A nanobody against the Thoeris protein ThsB

The starting design was a 118-residue nanobody that sat on a patch of helices and loops of ThsB, a TIR-like domain protein. It made contact mainly through CDR2 and CDR3, with help from CDR1 and the framework. All structures and outcomes came from computational prediction, and nothing was measured in a laboratory.

Target sequence: MYYRDQVYVCFDADEDMDYYRTMKMWVGNKNINFDFNNAHDLNTLRDGSSEETIKRKLRERMNNAGLLVVLVGEKTRNLYKYVRWEIEIALKDGIPIVVANLNGKRSFDDHRCPAILDNELALHVSFNSKVMQKAFDEWPREHYKFKAQGTSGDRFFVDQVYEQLGLNKTQAQLEAERLNSLRDYLARKGQPFRF

Starting design: ELQLVESGGGLVQAGGSLTVSCAASGFTSGTYVMHWSRQAPGKERELVATILVNGRTYYADTVKGRFTISRDNAKNTLYLQMNSLKPEDTAMYYCARQGSRKSSKVYWGQGTQVTVSG

Predicted structure:
Amino acid sequence: MYYRDQVYVCFDADEDMDYYRTMKMWVGNKNINFDFNNAHDLNTLRDGSSEETIKRKLRERMNNAGLLVVLVGEKTRNLYKYVRWEIEIALKDGIPIVVANLNGKRSFDDHRCPAILDNELALHVSFNSKVMQKAFDEWPREHYKFKAQGTSGDRFFVDQVYEQLGLNKTQAQLEAERLNSLRDYLARKGQPFRF
Amino acid sequence: ELQLVESGGGLVQAGGSLTVSCAASGFTSGTYVMHWSRQAPGKERELVATILVNGRTYYADTVKGRFTISRDNAKNTLYLQMNSLKPEDTAMYYCARQGSRKSSKVYWGQGTQVTVSG
């Protein structure tokens, strides 16, 4: 059964709109097992409104959201307005967070992920309908368990979870990981997550 | 000084109802995520229910539909209404305040015993 609480999708509308449209296309495709209750798909807040007014309207839109999904693209770390404010609201209100890496990275991307999420509890996955559906269906309940135990920091599915979903890495992905493995090993902050 | 004091526990027959309370002092409970957890003898502590700052609630599958978490901000008090109680609900019930942003420390009360007979 698909996760049915409202999902608020948070992304860079200038750079990453096509990925949001891809998610909506997945919902409409009967051959793709992907569905979510989209809390709001409006990106029409006026730039001329005061910061206070915009934050209030974002809080109103997110008030019933059970999950925030952050699409992390090339420029997302540098955003200082709407995306950052949506993440702030979710962190303050205790809303579970899933990060979908648009470059396909399966874990925390310290180059692209907004700094406000450093050391915060969130599940990081690749942008893919199968693993994102698993994340939507499973992460919210685990988030509450982790938070009740005082646990923080990034989480990610191990590669075996992806393999079980039929998501094998390409040879290019394997070669890139081999070349970066020692650097990433020394810099990695997150912990593996298995359900 | 930050304190969480649970009360209202006791002995109740299976199928019965009970409300436990958690009086908070030293902070405004309505601005924090608050939890109820429980620990039965010989078992690990488990999450029972959560109430978010925006008022949304979460329940463990074992209590969903039977238990209701709520709070009264005027009294700075958290509640757990427990209906259709079963012997397996017997546990020490703890109130907890979730940590703030960038501080994961959870603050716990001393607990109140709920015992379900029959």
């Amino acid at each position: 059964m698909y996760y049915r609480d409202q999902v608020y999708v948070c992304f860079d509308a200038d750079e990453d709109m096509d990925y949001y449209r891809t998610m909506k296309m997945w919902v409409g495709n009967k051959n793709i097992n992907f569905d979510f209750n989209n809390a709001h798909d409006l990106n029409t807040l006026r730039d001329g409104s005061s910061e206070e007014t915009i934050k209030r309207k974002l809080r109103e839109r997110m008030n019933n959201a059970g999950l925030l999904v952050v699409l992390v693209g090339e420029k997302t770390r540098n955003l200082y307005k709407y995306v950052r404010w949506e993440i702030e609201i979710a962190l303050k209100d205790g809303i579970p967070i899933v990060v979908a890496n648009l470059n396909g990275k399966r874990s925390f991307d310290d180059h692209r992920c907004p700094a406000i999420l450093d050391n915060e509890l969130a599940l990081h996955v690749s942008f893919n309908s199968k693993v994102m559906q698993k994340a939507f269906d499973e992460w919210p309940r685990e988030h509450y368990k982790f938070k009740a135990q005082g646990t923080s920091g990034d989480r990610f599915f191990v590669d075996q979870v992806y393999e079980q979903l039929g998501l094998n890495k390409t040879q290019a992905q394997l070669e890139a990981e081999r070349l970066n493995s020692l650097r990433d090993y020394l810099a990695r902050k997150g912990q593996p997550f298995r359900f | 000084e930050l304190q969480l004091v649970e009360s209202g526990g006791g002995l109740v027959q299976a199928g019965g109802s009970l409300t436990v309370s958690c009086a908070a002092s030293g902070f405004t409970s309505g601005t924090y995520v608050m939890h109820w957890s429980r620990q039965a003898p010989g078992k690990e502590r488990e999450l029972v229910a959560t109430i978010l700052v925006n008022g949304r609630t979460y329940y463990a599958d074992t209590v969903k539909g039977r238990f209701t978490i709520s709070r009264d901000n005027a009294k700075n008090t958290l509640y757990l209404q427990m209906n259709s109680l079963k012997p397996e609900d017997t546990a020490m019930y703890y109130c907890a305040r979730q940590g703030s942003r960038k501080s994961s420390k959870v603050y716990w009360g001393q607990g109140t015993q709920v015992t379900v007979s029959g």

Numbering is sequential along each chain and follows no antibody scheme. The binder's CDR2 lay against target Asn63 to Ala65, Asp93, Gly94 and Tyr144, while its CDR3 reached target Leu91, Glu120, Lys147 and Gly150. Each trial made one or more swaps in the parent sequence, meaning the best binder up to that point.

Trial 1. Val53Glu replaced a CDR2 valine that rested on target Asp93. The predicted verdict was greatly reduced binding. No reliable binding pose emerged, plausibly because the longer, acidic side chain was repelled by the aspartate.

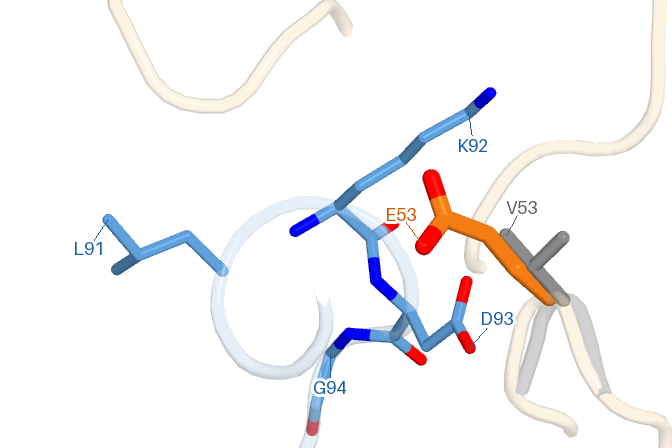
Val53Glu overlaid on the parent's pose, with the old side chain in gray, the new one in orange and target Leu91 to Gly94 in blue. The close-ups each come from a single predicted structure, whose polar contacts are dashed; the text counts only contacts that most of the models share.

Trial 2. Val53Tyr put an aromatic ring in place of the same valine beside target Asp93. Under this swap, predicted affinity moved sharply downward. The binder could not be placed with confidence, suggesting too little room for a bulky ring.

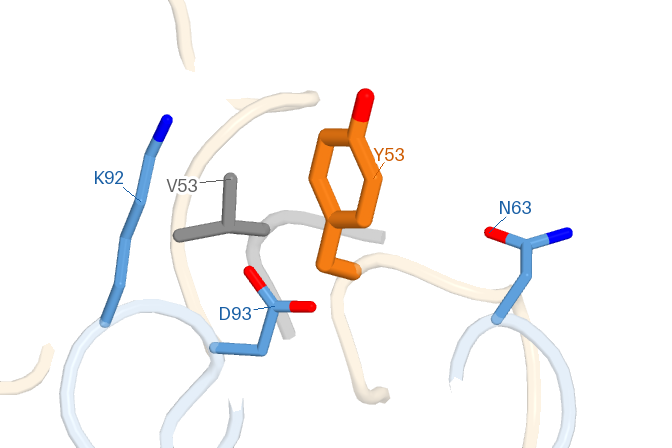
Val53Tyr with target Asn63, Lys92 and Asp93.

Trial 3. Asn54Ser, Arg56Gln, Tyr58Arg and Ser104Asn were made together. Binder Asn54 and Arg56 had hydrogen-bonded to the target backbone from Asn63 to Ala65, Tyr58 had lain against target Arg141 and Tyr144, and Ser104 had bonded to target Gly150. The variant was predicted to perform far worse than the parent sequence. Its pose was uncertain, and no single swap could be blamed.

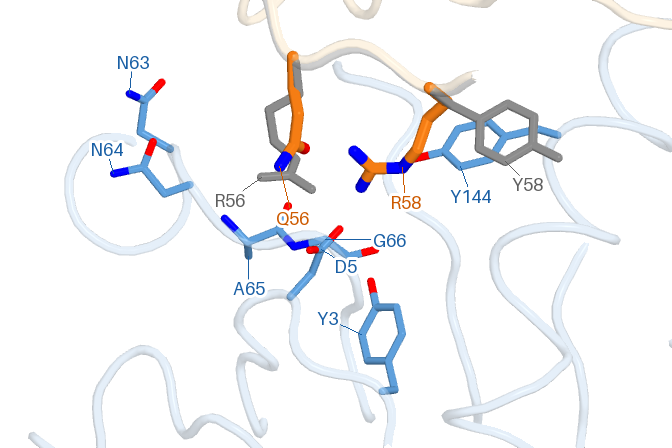
Arg56Gln and Tyr58Arg overlaid on the parent's pose, near target Asp5, Asn64 and Tyr144.

Trial 4. Val33Thr altered a CDR1 residue that only grazed target Asp93 and Gly94. For this variant, the modelled interface bound far worse. No dependable pose was found, and the faint original contacts did not explain so large a loss.

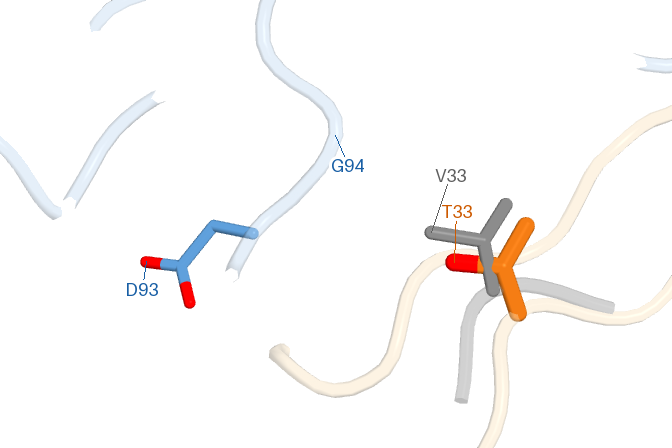
Val33Thr with target Asp93 and Gly94.

Trial 5. Arg56Gln alone replaced the arginine that formed a salt bridge with target Asp5 and hydrogen bonds to the backbone of target Asn64 and Ala65. Our calculations indicated that it strongly disfavored complex formation. The binder had no clear placement, perhaps because glutamine lacked the charge and reach for those contacts.

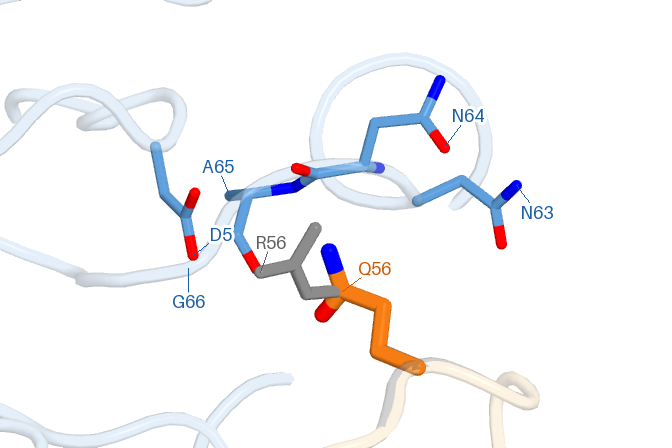
Arg56Gln overlaid on the parent's pose, near target Asp5, Asn64 and Ala65.

Trial 6. Asn54His exchanged the CDR2 amide that hydrogen-bonded to the backbone of target Asn63. Our model estimated that it greatly diminished binding. The new contacts could not be determined, but a rigid ring may have been unable to reproduce that bond.

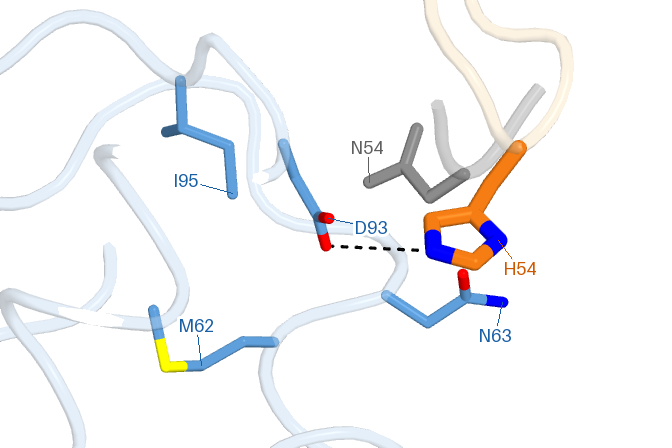
Asn54His with target Met62, Asn63, Asp93 and Ile95.

Trial 7. Val33Leu, Arg56Tyr, Tyr58Asn and Ser104Arg spanned all three CDRs. The old residues had, respectively, brushed target Asp93, paired with Asp5, leaned on Tyr144 and bonded to Gly150. The computed verdict was much weaker binding. No trustworthy pose resulted. Losing binder Arg56 may have sufficed, although the swaps were not separated.

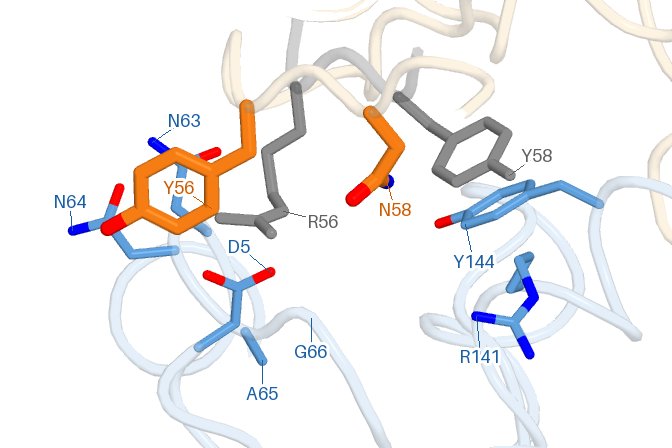
Arg56Tyr and Tyr58Asn with target Asp5, Asn64, Arg141 and Tyr144.

Trial 8. Arg56Lys placed a different positive side chain where arginine had met target Asp5, Asn64 and Ala65. Under this swap, expected affinity fell steeply. The pose was unresolved. Charge alone was apparently insufficient, perhaps because arginine's flat guanidinium group could bridge several acceptors in a way lysine's amine could not.

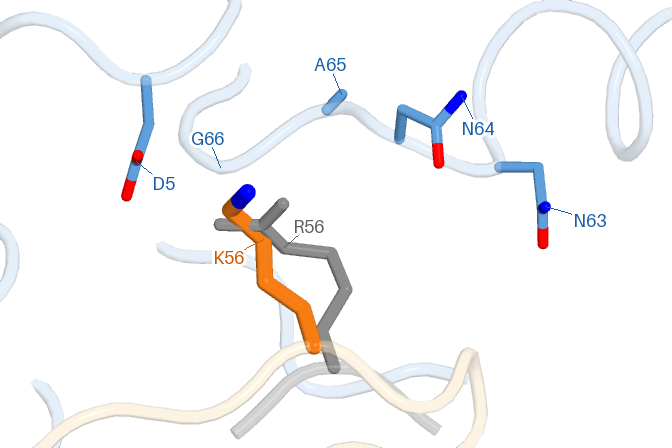
Arg56Lys with target Asp5 and Asn63 to Gly66.

Trial 9. Val53Thr exchanged a methyl group for a hydroxyl on the residue touching target Asp93. The variant was predicted to perform far better than the parent sequence, and replaced it. Threonine kept the packing and added a hydrogen bond to Asp93. It probably suited the site by offering the aspartate a donor while retaining valine's compact, branched shape.

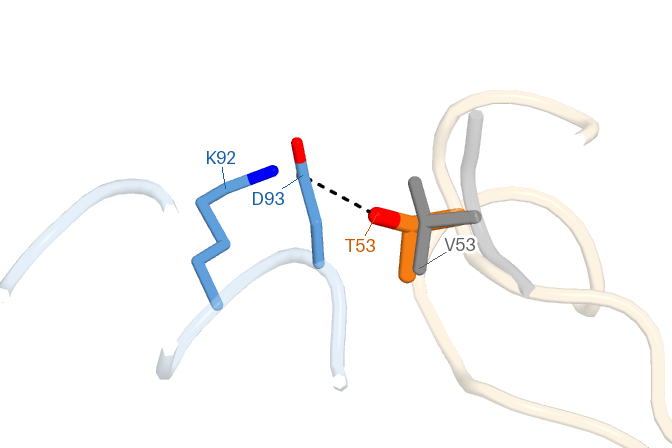
Val53Thr with target Lys92 and Asp93.

Trial 10. His35Pro replaced a CDR1 histidine lying against target Ala148. For this variant, the interface was predicted to bind much worse. Proline made no lasting contact with the target and, lacking a backbone amide hydrogen, may also have disturbed the binder's own strand.

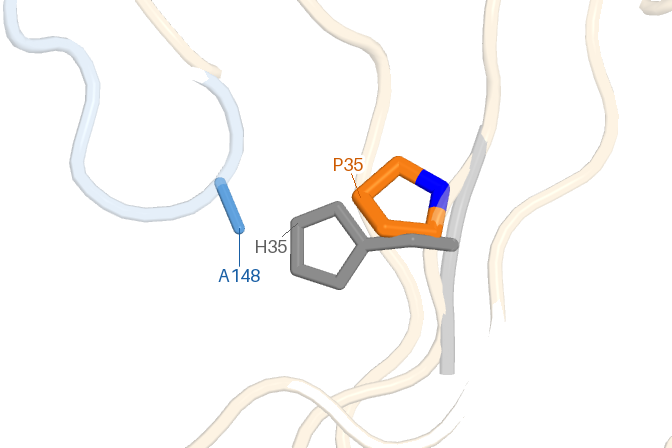
His35Pro with target Ala148.

Trial 11. Leu52Ile, Arg56Tyr, Tyr58Phe and Ser104Val changed residues whose target partners included Gly94, Asp5, Tyr144 and Gly150, respectively. Our calculations indicated that the set heavily disfavored complex formation. No convincing pose remained. Removing binder Arg56 without replacing its backbone bonds was one possible cause among the four swaps.

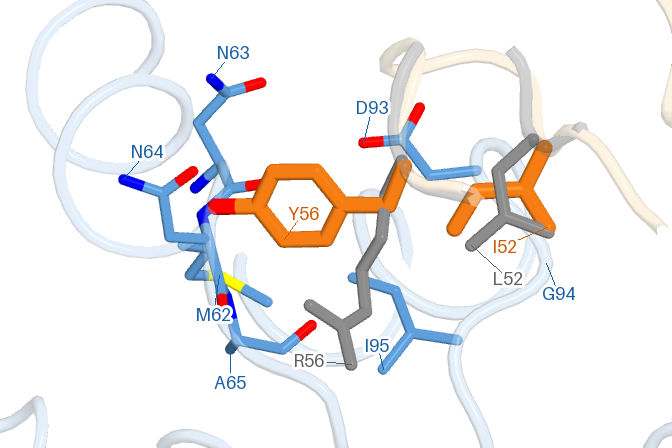
Arg56Tyr and Leu52Ile overlaid on the parent's pose, near target Met62 to Ala65 and Asp93 to Ile95.

Trial 12. Asn54Trp replaced an asparagine that bonded to the backbone of target Asn63 and now also touched target Asp93. Our model estimated that it severely diminished binding. The binder's placement was uncertain. As with histidine, a stiff ring may have fitted this polar spot poorly.

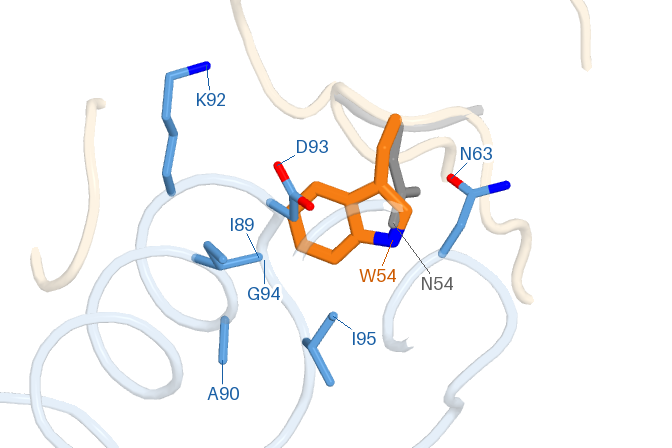
Asn54Trp overlaid on the parent's pose, near target Asn63 and Lys92 to Ile95.

Trial 13. Leu52Arg, Asn54Arg, Arg56Ala and Lys105Arg were combined. Binder Leu52 had touched target Gly94, Asn54 had met target Asn63 and Asp93, and Arg56 had held target Asp5, Asn64 and Ala65. Binder Lys105 had no consistent contact. The predicted verdict was improved binding, and all four swaps entered the parent sequence.

Binder Arg52 formed a salt bridge with target Asp93, hydrogen-bonded to target Tyr144 and the backbone of Asn63 and Ala65, and lay along Gly94 and Ile95. Binder Arg54 bonded to target Asn63, though it sat near the like charge of target Arg59. The backbones of binder Thr53 and Arg54 both bonded to target Asp93. Ala56 of the binder scarcely reached the target, and its Arg105 remained unengaged. Arg52 may have taken over the anchoring role of binder Arg56, but this trial isolated no swap.

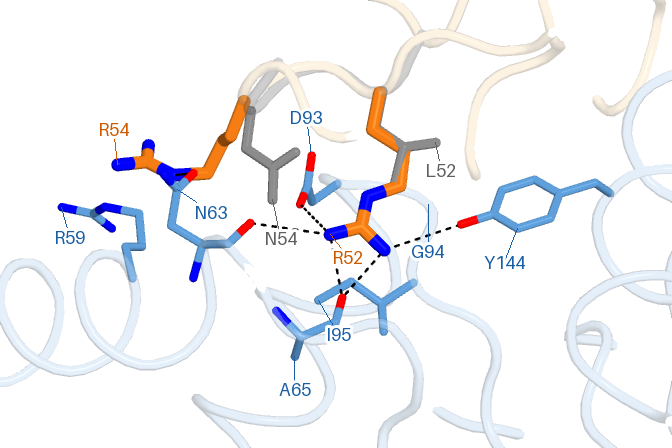
Leu52Arg and Asn54Arg with target Arg59, Asn63, Ala65, Asp93 and Tyr144.

Trial 14. Arg52Leu reverted the arginine that linked target Asn63, Ala65, Asp93 and Tyr144. Under this swap, computed affinity dropped sharply. No reliable pose was obtained. Leucine could supply none of those polar bonds, which supported the view that binder Arg52 now anchored CDR2.

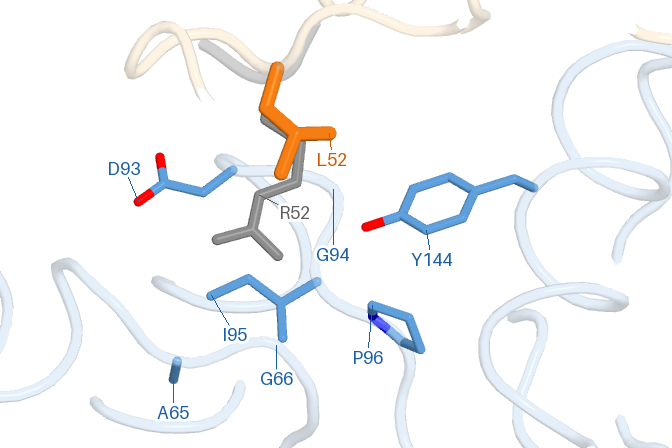
Arg52Leu with target Ala65, Asp93, Gly94 and Tyr144.

Trial 15. Thr53Ser, Arg54Gln, Gln98Arg and Ser104Phe altered residues that contacted target Asp93, Asn63, Lys147 and Gly150, respectively. The variant was expected to perform far worse than the parent sequence. Its contacts could not be established. A positive charge beside target Lys147 or a bulky ring beside Gly150 might have contributed, but neither was tested alone.

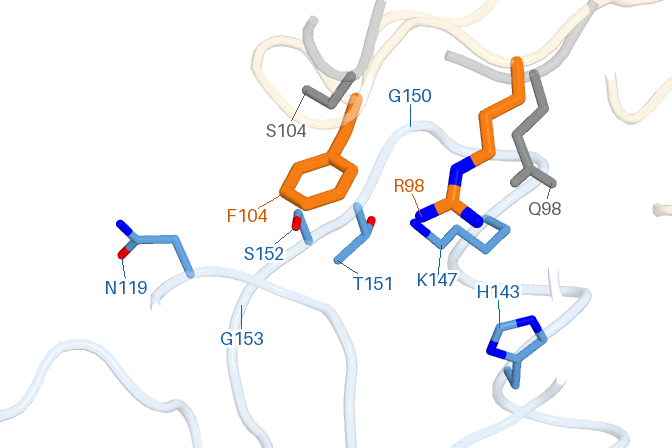
Ser104Phe and Gln98Arg overlaid on the parent's pose, near target Lys147 and Gly150 to Gly153.

Trial 16. Arg54Asn and Ala56Arg restored two starting residues near target Asn63, alongside Arg101Asp and Val106Leu. Binder Arg101 had touched target Leu91, bonded to the Ile116 backbone and formed a salt bridge with Glu120, while binder Val106 had skimmed target Lys147 to Gly150. For this variant, the modelled interface bound far worse.

Binder Arg56 regained target Asp5, Asn54 bonded to target Asn63 and Asp93, and Leu106 settled against target Ala148 to Gly150. Binder Gln98 and Lys102 also gained bonds to the target backbone. However, binder Asp101 kept only target Leu91, and Arg52 lost its bond to target Asn63. Placing an acid near target Glu120 was a plausible, unisolated cause, and the added contacts did not make up for the losses.

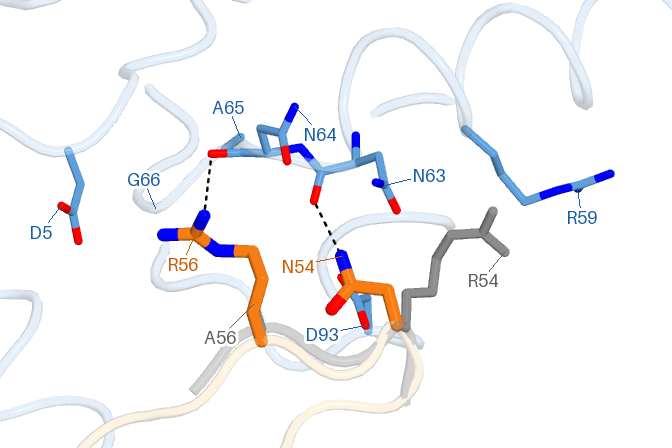
Arg54Asn and Ala56Arg with target Asp5, Arg59, Asn63, Asn64 and Asp93.

Trial 17. Ser104Asn changed the CDR3 serine that hydrogen-bonded to the backbone of target Gly150. Our calculations indicated that it favored complex formation, and it was carried forward. Asparagine only brushed target Lys147, Gly150 and Ser152, so the contacts did not explain the gain. The same swap had appeared in trial 3, a reminder that a group's result need not apply to each member.

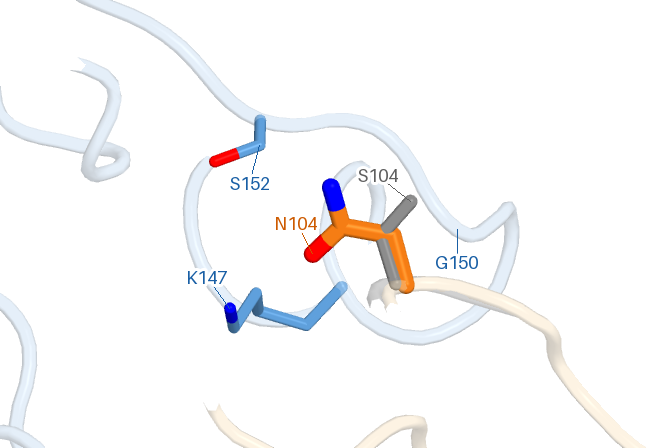
Ser104Asn with target Lys147, Gly150 and Ser152.

Trial 18. Arg54Asn alone reverted the arginine that lay against target Arg59 and bonded to target Asn63 and Asp93. Our model estimated that it diminished binding. Asparagine made only a bond to the backbone of target Asn63, while binder Arg52 lost its own bond there. The long, flexible arginine probably provided broader packing and helped keep Arg52 in position.

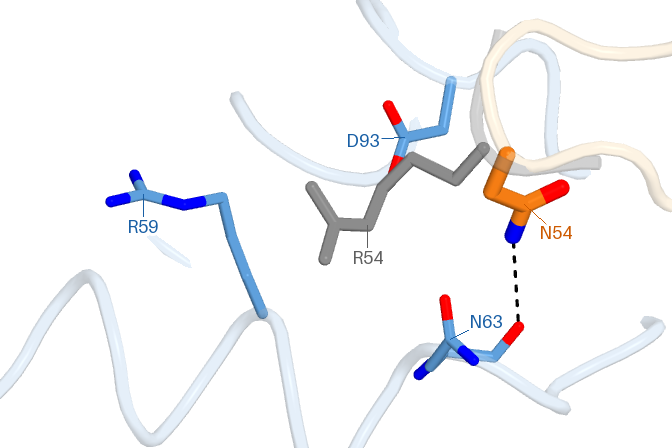
Arg54Asn with target Arg59, Asn63 and Asp93.

The best design came from trial 17 and carried Leu52Arg, Val53Thr, Asn54Arg, Arg56Ala, Ser104Asn and Lys105Arg. It was predicted to bind far better than the starting design, with a confidently modelled interface.

Final design: ELQLVESGGGLVQAGGSLTVSCAASGFTSGTYVMHWSRQAPGKERELVATIRTRGATYYADTVKGRFTISRDNAKNTLYLQMNSLKPEDTAMYYCARQGSRKSNRVYWGQGTQVTVSG

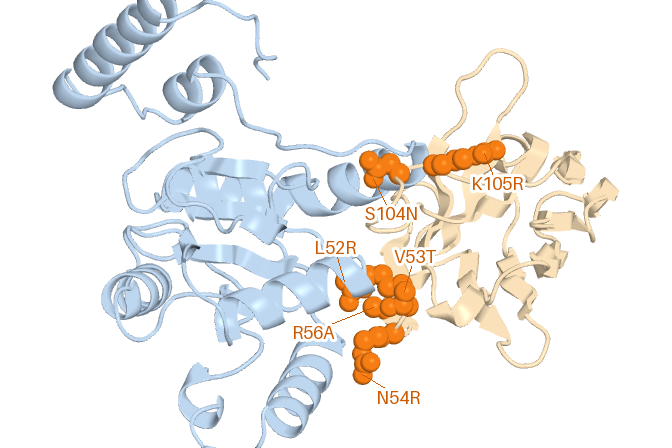
The final complex, with the target in pale blue, the binder in pale orange and side chains that differ from the start as orange spheres.

Overall, the predictions favored a binder whose CDR2 offered hydrogen-bond donors to target Asp93 and the backbone from Asn63 to Ala65. That meant arginine at binder position 52, compact threonine at 53 and arginine at 54. Arginine at 56 appeared dispensable only after the neighbouring arginines arrived. Asparagine was preferred to serine at 104, for no evident structural reason. Around this core, binder His35 met target Ala148, binder Leu47, Thr50 and Tyr58 covered target Tyr144, Gln98 met target Lys147, and Arg101 paired with target Glu120, although of these only His35 was tested alone. The predictions argued against acidic or bulky residues at 53, aromatic rings at 54, proline at 35, threonine at 33, and any CDR2 with arginine at neither 52 nor 56.